# A nanobody against an MbtH domain protein

The surface this nanobody covers is a patch of β-strands and neighboring loops on an MbtH domain protein from Actinomycetes. It presents aromatic rings, acidic side chains and exposed backbone.

Target sequence: MSDLVVRLSDTDHPVEVGGPNPTPGEFRRRLTELEYVFIRFPDTVGGTELGVSVDSTSTDLSGADFGSSSGVVHVEGTLTLDFEDVRCVADIDLATLRGRGRLVVVAGSRPVA

Starting nanobody: QVQLVESGGGSVQAGGSLRLSCAASGKLSNFNSVGWFRQAPGKEREGVAALYPKPGTTYYADSVKGRFTVSLDNAKNTVYLQMNSLKPEDTALYYCAASRDGLVASLKPEYYDYWGQGTQVTVSA

Computed backbone of the complex, before any changes:
């Protein structure tokens, strides 16, 4: 497991919406139409920007109002990082396009009965 | 196994244009990024342009910005590099490449997993 995967999975980090031209409208389009978003972790050396394939079954838009650019989106998705398959879990405030998130290593992450 | 095949290289006078094509045997939409790289004799391979198929996002090296355009035709499963206002310093072997890694490092060749064999572009003064 790479040092970057360990660092980004061991605790919550500040995150921001990445990619070019990050507006609430572009974030909505990527999130719902393209099912692919950019999530940036600015607190690593030089920052870390990730492309995340959205998991629509785990992503929750019910707390968000895209018309007023307010509320919080819960986004979950998958990516490969340094040859590891991981999930990205983040809560994003639409007013700021910033929030908190982390990676989750998939192996052993089963619900506890 | 994904194969990438470049075409469209050739010789052109400075100020001219060429359009490179990259055909893939697998769906390009299954990759995080597809990019164009080049290597001149005696120099290291450098990134030219990259495209992220799912969001449609593009990146360009400063030396080609405004002159080169990368695009994707999903129906033909082909990535193009339109090269305008060519200069002798654009002379190089041009490679198409693709990556599945989620780290956004758009023009760094070390993050690309699949490579074509290249097509030569020669720009005469």
């Amino acid at each position: 497991m790479s040092d970057l995967v360990v660092r980004l999975s061991d605790t919550d980090h500040p995150v921001e919406v990445g990619g070019p031209n990050p507006t609430p409208g572009e974030f909505r389009r990527r999130l719902t139409e393209l099912e692919y978003v950019f999530i940036r972790f600015p607190d690593t050396v030089g920052g870390t920007e990730l492309g995340v394939s959205v998991d629509s079954t785990s992503t929750d838009l019910s707390g968000a109002d895209f018309g007023s650019s307010s509320g919080v989106v819960h986004v979950e998705g998958t990516l490969t990082l340094d040859f590891e398959d991981v999930r990205c879990v983040a809560d994003i405030d639409l007013a700021t396009l910033r929030g908190r998130g982390r990676l989750v290593v998939v192996a052993g992450s089963r619900p506890v009965a | 196994q994904v194969q990438l095949v470049e075409s469209g290289g050739g010789s052109v006078q400075a100020g001219g244009s060429l359009r490179l094509s990259c055909a893939a045997s697998g769906k390009l939409s299954n990759f995080n990024s597809v990019g164009w790289f080049r290597q001149a004799p005696g120099k290291e391979r450098e990134g030219v342009a990259a495209l992220y198929p799912k969001p449609g996002t593009t990146y360009y090296a400063d030396s080609v910005k405004g002159r080169f355009t990368v695009s994707l035709d999903n129906a033909k499963n082909t990535v193009y590099l339109q090269m305008n206002s060519l200069k002798p310093e654009d002379t190089a072997l041009y490679y198409c490449a693709a990556s599945r890694d989620g780290l956004v490092a758009s023009l760094k060749p070390e993050y690309y997993d699949y490579w074509g064999q290249g097509t030569q572009v020669t720009v005469s003064a």

Every structure and outcome here comes from computation, and no affinity has been measured. Residues are numbered sequentially along each chain, not by an antibody scheme. Each design adds mutations to the baseline, the best nanobody so far.

## CDR3 and the aromatic patch

The nanobody's D101 hydrogen-bonds to the backbone of target D82, despite their like charges, while its L103 grazes target T48, E49, L50 and L81. What does D101N+L103F do?

The calculation strongly disfavors it and cannot place the nanobody reliably. Removing a repulsion sounds helpful, but the rigid phenyl ring may fit poorly, or the aspartate may shape the loop.

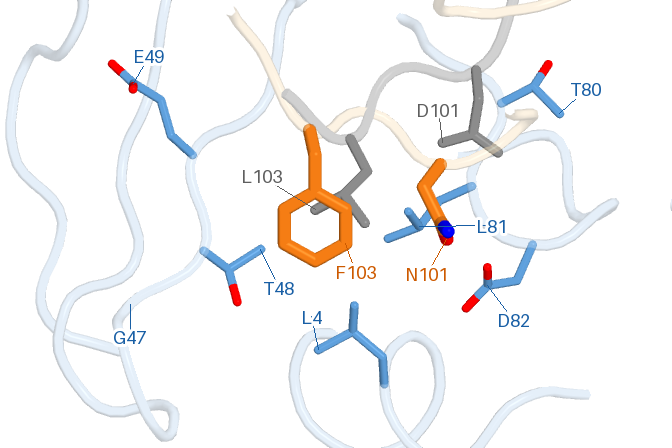
D101N+L103F near target T48, E49, L81 and D82, with old side chains gray, new ones orange and target residues blue. In every panel, a dashed line is a polar contact in that particular model; the discussion ignores those that don't recur across predictions.

In CDR1, N32 hydrogen-bonds to target Y36, and in CDR2, Y59 brushes target P20. How does N32R+Y59R fare?

Predicted affinity is far lower, with no dependable binding geometry. Either long, charged arginine could be a poor match for these rings.

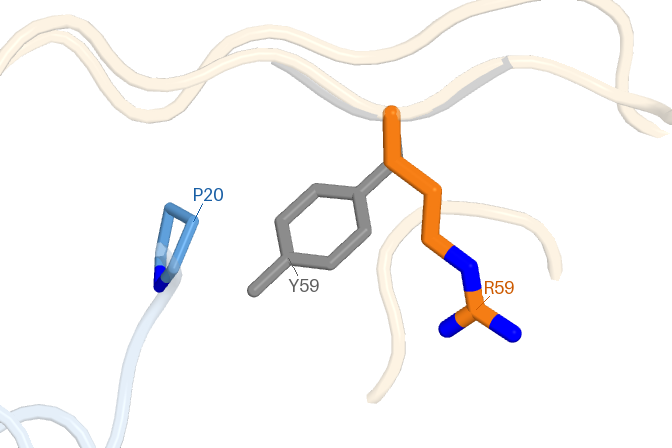
Y59R near target P20, with the variant laid onto the earlier pose.

The nanobody's V104 rests against target F38, E49 and L50 and pairs its backbone with E49. With N32 still bonded to target Y36, what follows from N32H+V104I?

This design is strongly favored and becomes the baseline. H32 keeps the hydrogen bond and also packs against Y36, while I104 retains valine's contacts and reaches target G51. Both seem to add packing without sacrificing a bond, though their contributions cannot be separated.

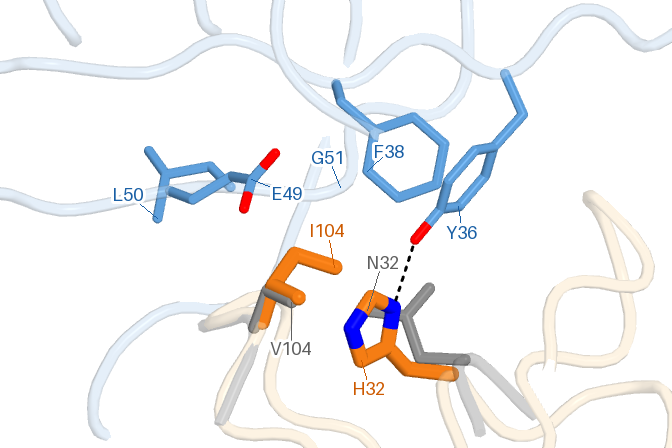
N32H+V104I beside target Y36, F38, E49, L50 and G51.

## The rim of the interface

The nanobody's Y59 now skims target P20 and F38, and its D113 lightly meets target F83. What happens with Y59W+D113N?

It is heavily disfavored, and the modelled complex becomes uncertain. Tryptophan may be too bulky, but such faint contacts explain little.

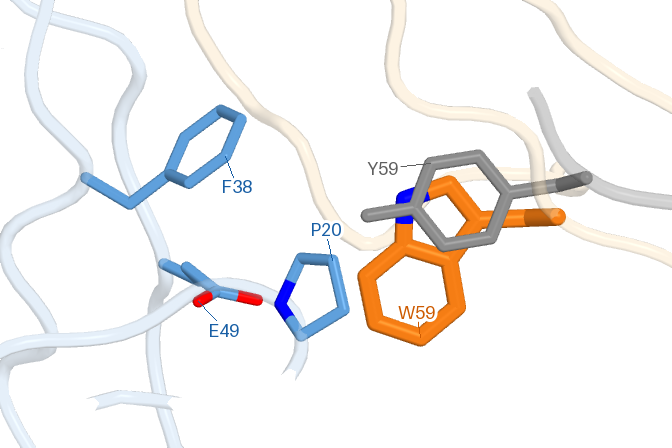
Y59W near target P20, F38 and E49.

The nanobody's P55 lies against target Y36 and F38, and D113 remains at the fringe of target F83. Where does P55R+D113K lead?

Predicted affinity drops sharply, and no trustworthy arrangement emerges. Proline both stiffens a loop and packs well on aromatic rings, so losing it is a plausible cause, as is the charge reversal at 113.

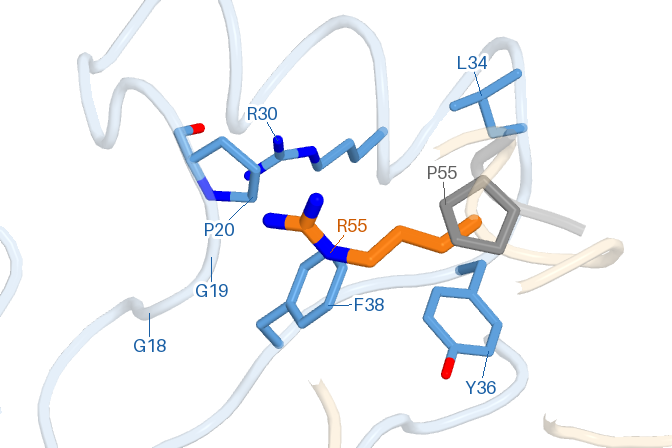
P55R near target L34, Y36 and F38, with the variant laid onto the earlier pose.

H32 bonds to and packs against target Y36, whereas the nanobody's L103 only grazes the strand around target T48. What comes of H32V+L103H?

The calculation disfavors it by a wide margin. H103 settles against T48, but V32 makes no lasting contact with the target. Losing the hold on Y36 probably outweighs the added packing.

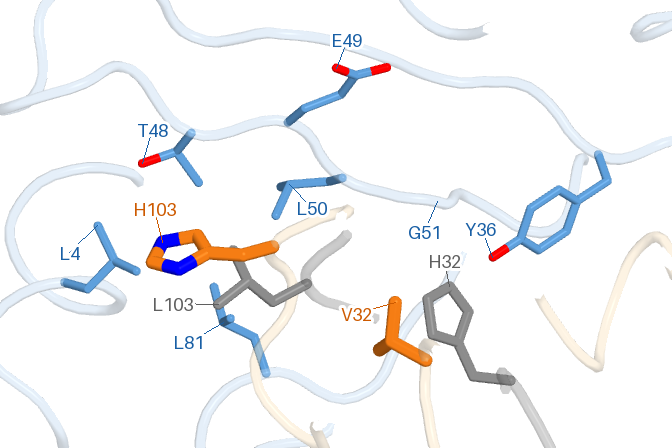
H32V+L103H among target Y36, T48, E49, L50 and L81.

## CDR2 and its neighbors

The nanobody's T57 sits against target P20 and F38, while its V34 has no persistent target contact. How does V34I+T57V compare?

Predicted affinity is higher, and both mutations join the baseline. V57 touches the same residues, and I34 still makes no stable contact. Exchanging threonine's hydroxyl for a methyl likely suits this nonpolar spot, although I34 could help from within the nanobody.

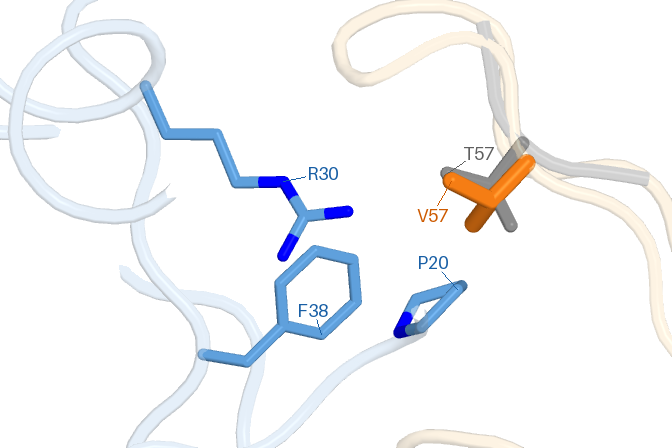
T57V beside target P20, R30 and F38.

At target Y36, the nanobody's Y52 makes glancing contact and its K54 packs directly. What is the effect of Y52R+K54I?

The design is strongly disfavored, with no reliable placement. Isoleucine may not reproduce the way lysine's long, flexible chain lies along a ring, and arginine may disturb the loop.

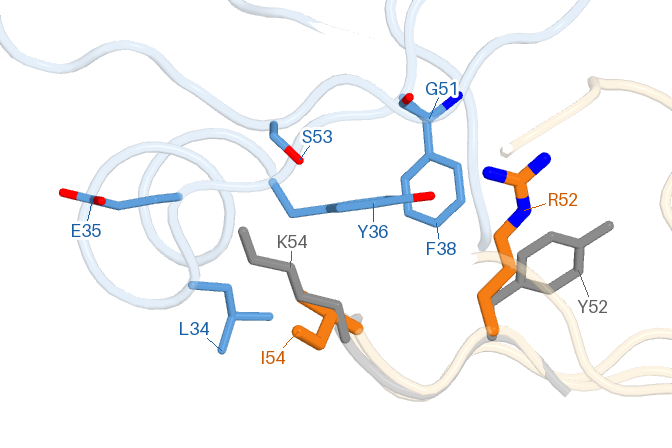
Y52R+K54I near target Y36, F38 and S53, with the variant laid onto the earlier pose.

The nanobody's V57 covers target P20 and F38, and its E110 has no regular partner on the target. What about V57I+E110D?

Predicted affinity is essentially unchanged, so the baseline stays. I57 makes the same contacts as valine, and D110 remains unengaged. Position 57 appears to accept either branched hydrophobic side chain.

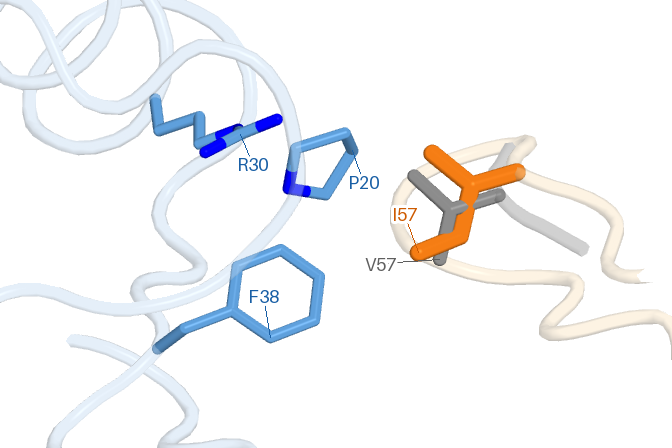
V57I beside target P20, R30 and F38.

## Along the target's strands

The nanobody's I104 fits against target F38, E49, L50 and G51, and its Y52 skims target Y36. How does the calculation treat Y52I+I104Y?

It disfavors the pair heavily and finds no convincing complex. Tyrosine may be too large for the space at 104, though the ring lost at 52 could also matter.

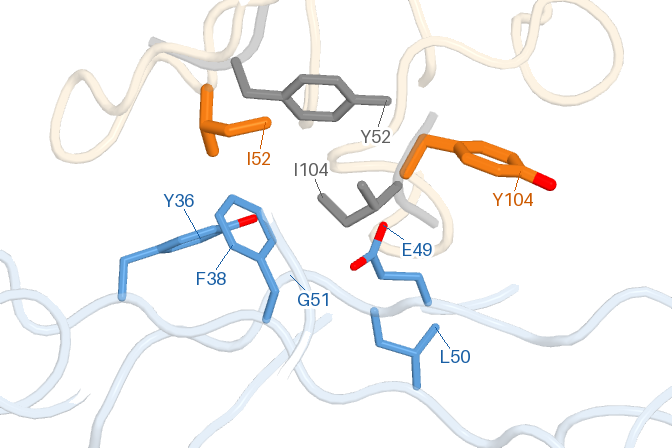
Y52I+I104Y near target Y36, F38, E49, L50 and G51.

The backbone of nanobody G102 hydrogen-bonds to the backbones of target G51 and T80, while D113 just reaches target F83. What does G102D+D113S bring?

Predicted affinity is much lower. D102 keeps the backbone bonds, packs against target G51 and L79, and adds hydrogen bonds to Y36 and the T80 backbone. S113 still brushes F83. However, H32 loses both its bond and its packing with Y36, suggesting that the new side chain displaces a more valuable interaction.

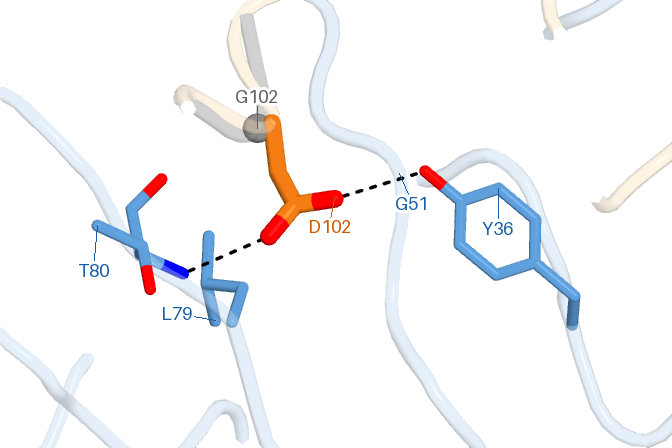
G102D among target Y36, G51, L79 and T80.

The nanobody's K54 leans on target Y36, and its Y59 lightly touches target G19, P20 and F38. Where does K54L+Y59V stand?

The calculation puts it far below the baseline and leaves its binding mode unresolved. Both replacements are shorter and wholly nonpolar, so reach or a polar tip may matter at either position.

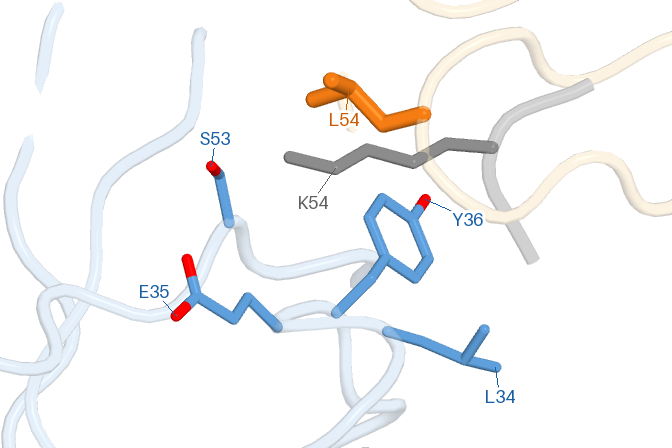
K54L near target L34, E35, Y36 and S53.

The nanobody's I104 lies between target F38 and the strand carrying E49, while its Y111 has no sustained target contact. What results from I104K+Y111S?

It is strongly disfavored, without a credible docked structure. Although acidic E49 is close, lysine would probably bring charge into a spot suited to compact, nonpolar packing. Removing Y111 might also unsettle CDR3.

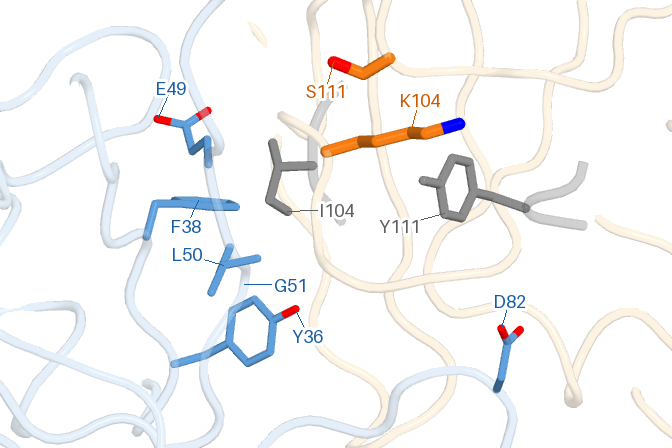
I104K+Y111S with target Y36, F38, E49, L50, G51 and D82.

The nanobody's S106 makes no consistent target contact, and its D113 grazes target F83. How does S106R+D113S turn out?

The calculation favors it, making it the new baseline. R106 forms a salt bridge with target E49, while S113 drifts out of steady contact. The bridge is the likely benefit, though removing an acid near an acidic surface may contribute. Since D113S is accepted here, G102D looks the likelier cause of the earlier loss.

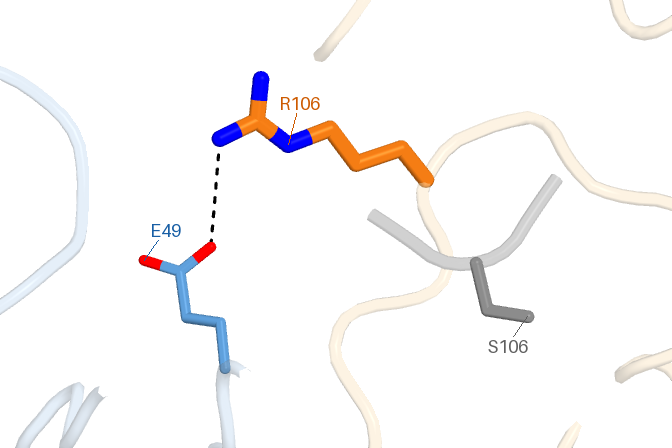
S106R beside target E49.

The nanobody's G102 still pairs with the backbone of target G51 and T80, and its Y59 brushes target P20 and F38. What does Y59L+G102R do to the complex?

Predicted affinity falls steeply, and the nanobody's position becomes uncertain. Arginine may crowd the close backbone pairing, but the loss of Y59 is an alternative explanation.

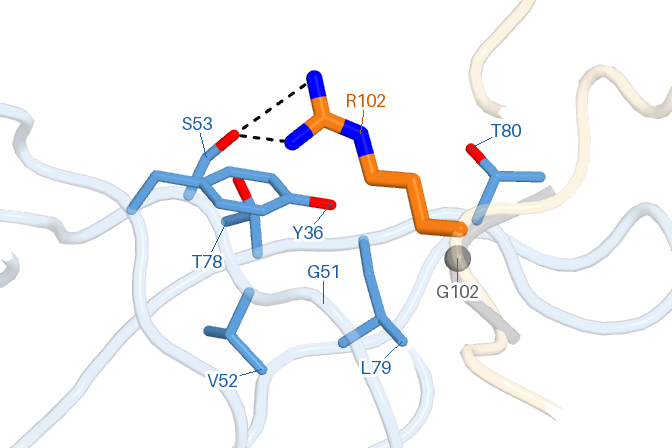
G102R near target Y36, G51, L79 and T80.

With nanobody K54 against target Y36 and G102 bonded to target G51 and T80, how is K54D+G102Y received?

It too is heavily disfavored and yields no dependable model. Every side chain tried at 102 accompanies a large loss, which suggests there is little room to spare. Aspartate at 54 also lacks lysine's length for packing.

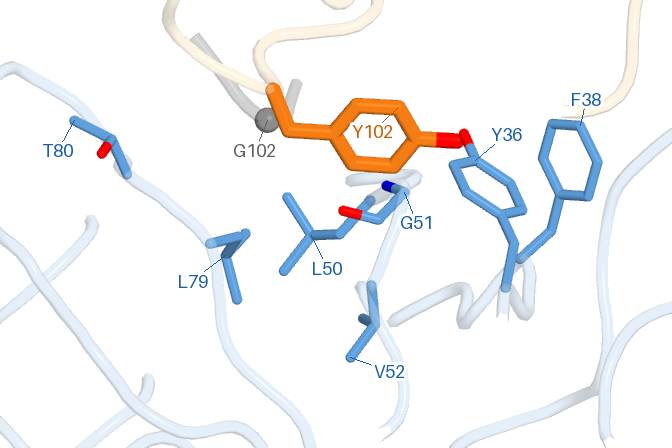
G102Y near target Y36, G51, L79 and T80, with the variant laid onto the earlier pose.

## The interface as a whole

The best design carries N32H+V34I+T57V+V104I+S106R+D113S. Its predicted affinity is far higher than the starting nanobody's, and its interface is modelled with confidence.

Final nanobody: QVQLVESGGGSVQAGGSLRLSCAASGKLSNFHSIGWFRQAPGKEREGVAALYPKPGVTYYADSVKGRFTVSLDNAKNTVYLQMNSLKPEDTALYYCAASRDGLIARLKPEYYSYWGQGTQVTVSA

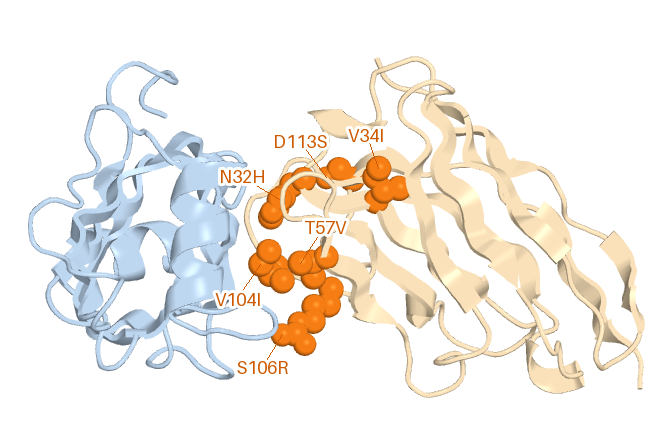
The final complex, with the target pale blue, the nanobody pale orange and side chains that differ from the start as orange spheres.

What does this target want from a binder? Around target Y36, F38 and P20, the predictions favor close packing: histidine at nanobody position 32, which also supplies a hydrogen bond, the original K54 and P55, and valine or isoleucine at 57.

Along the target's strands, they favor glycine at nanobody position 102 for backbone pairing with target G51 and T80, isoleucine at 104 against target F38 and E49 through G51, and arginine at 106 to meet E49. The nanobody's D101 keeps its bond to the backbone of target D82 despite the like charge.

The predictions argue against adding a side chain at 102, placing a ring or charge at 104, or giving up the hold on target Y36. Designs replacing nanobody Y52 or Y59 are also consistently disfavored, light as their contacts are. Because all mutations come in pairs, each of these preferences remains an inference.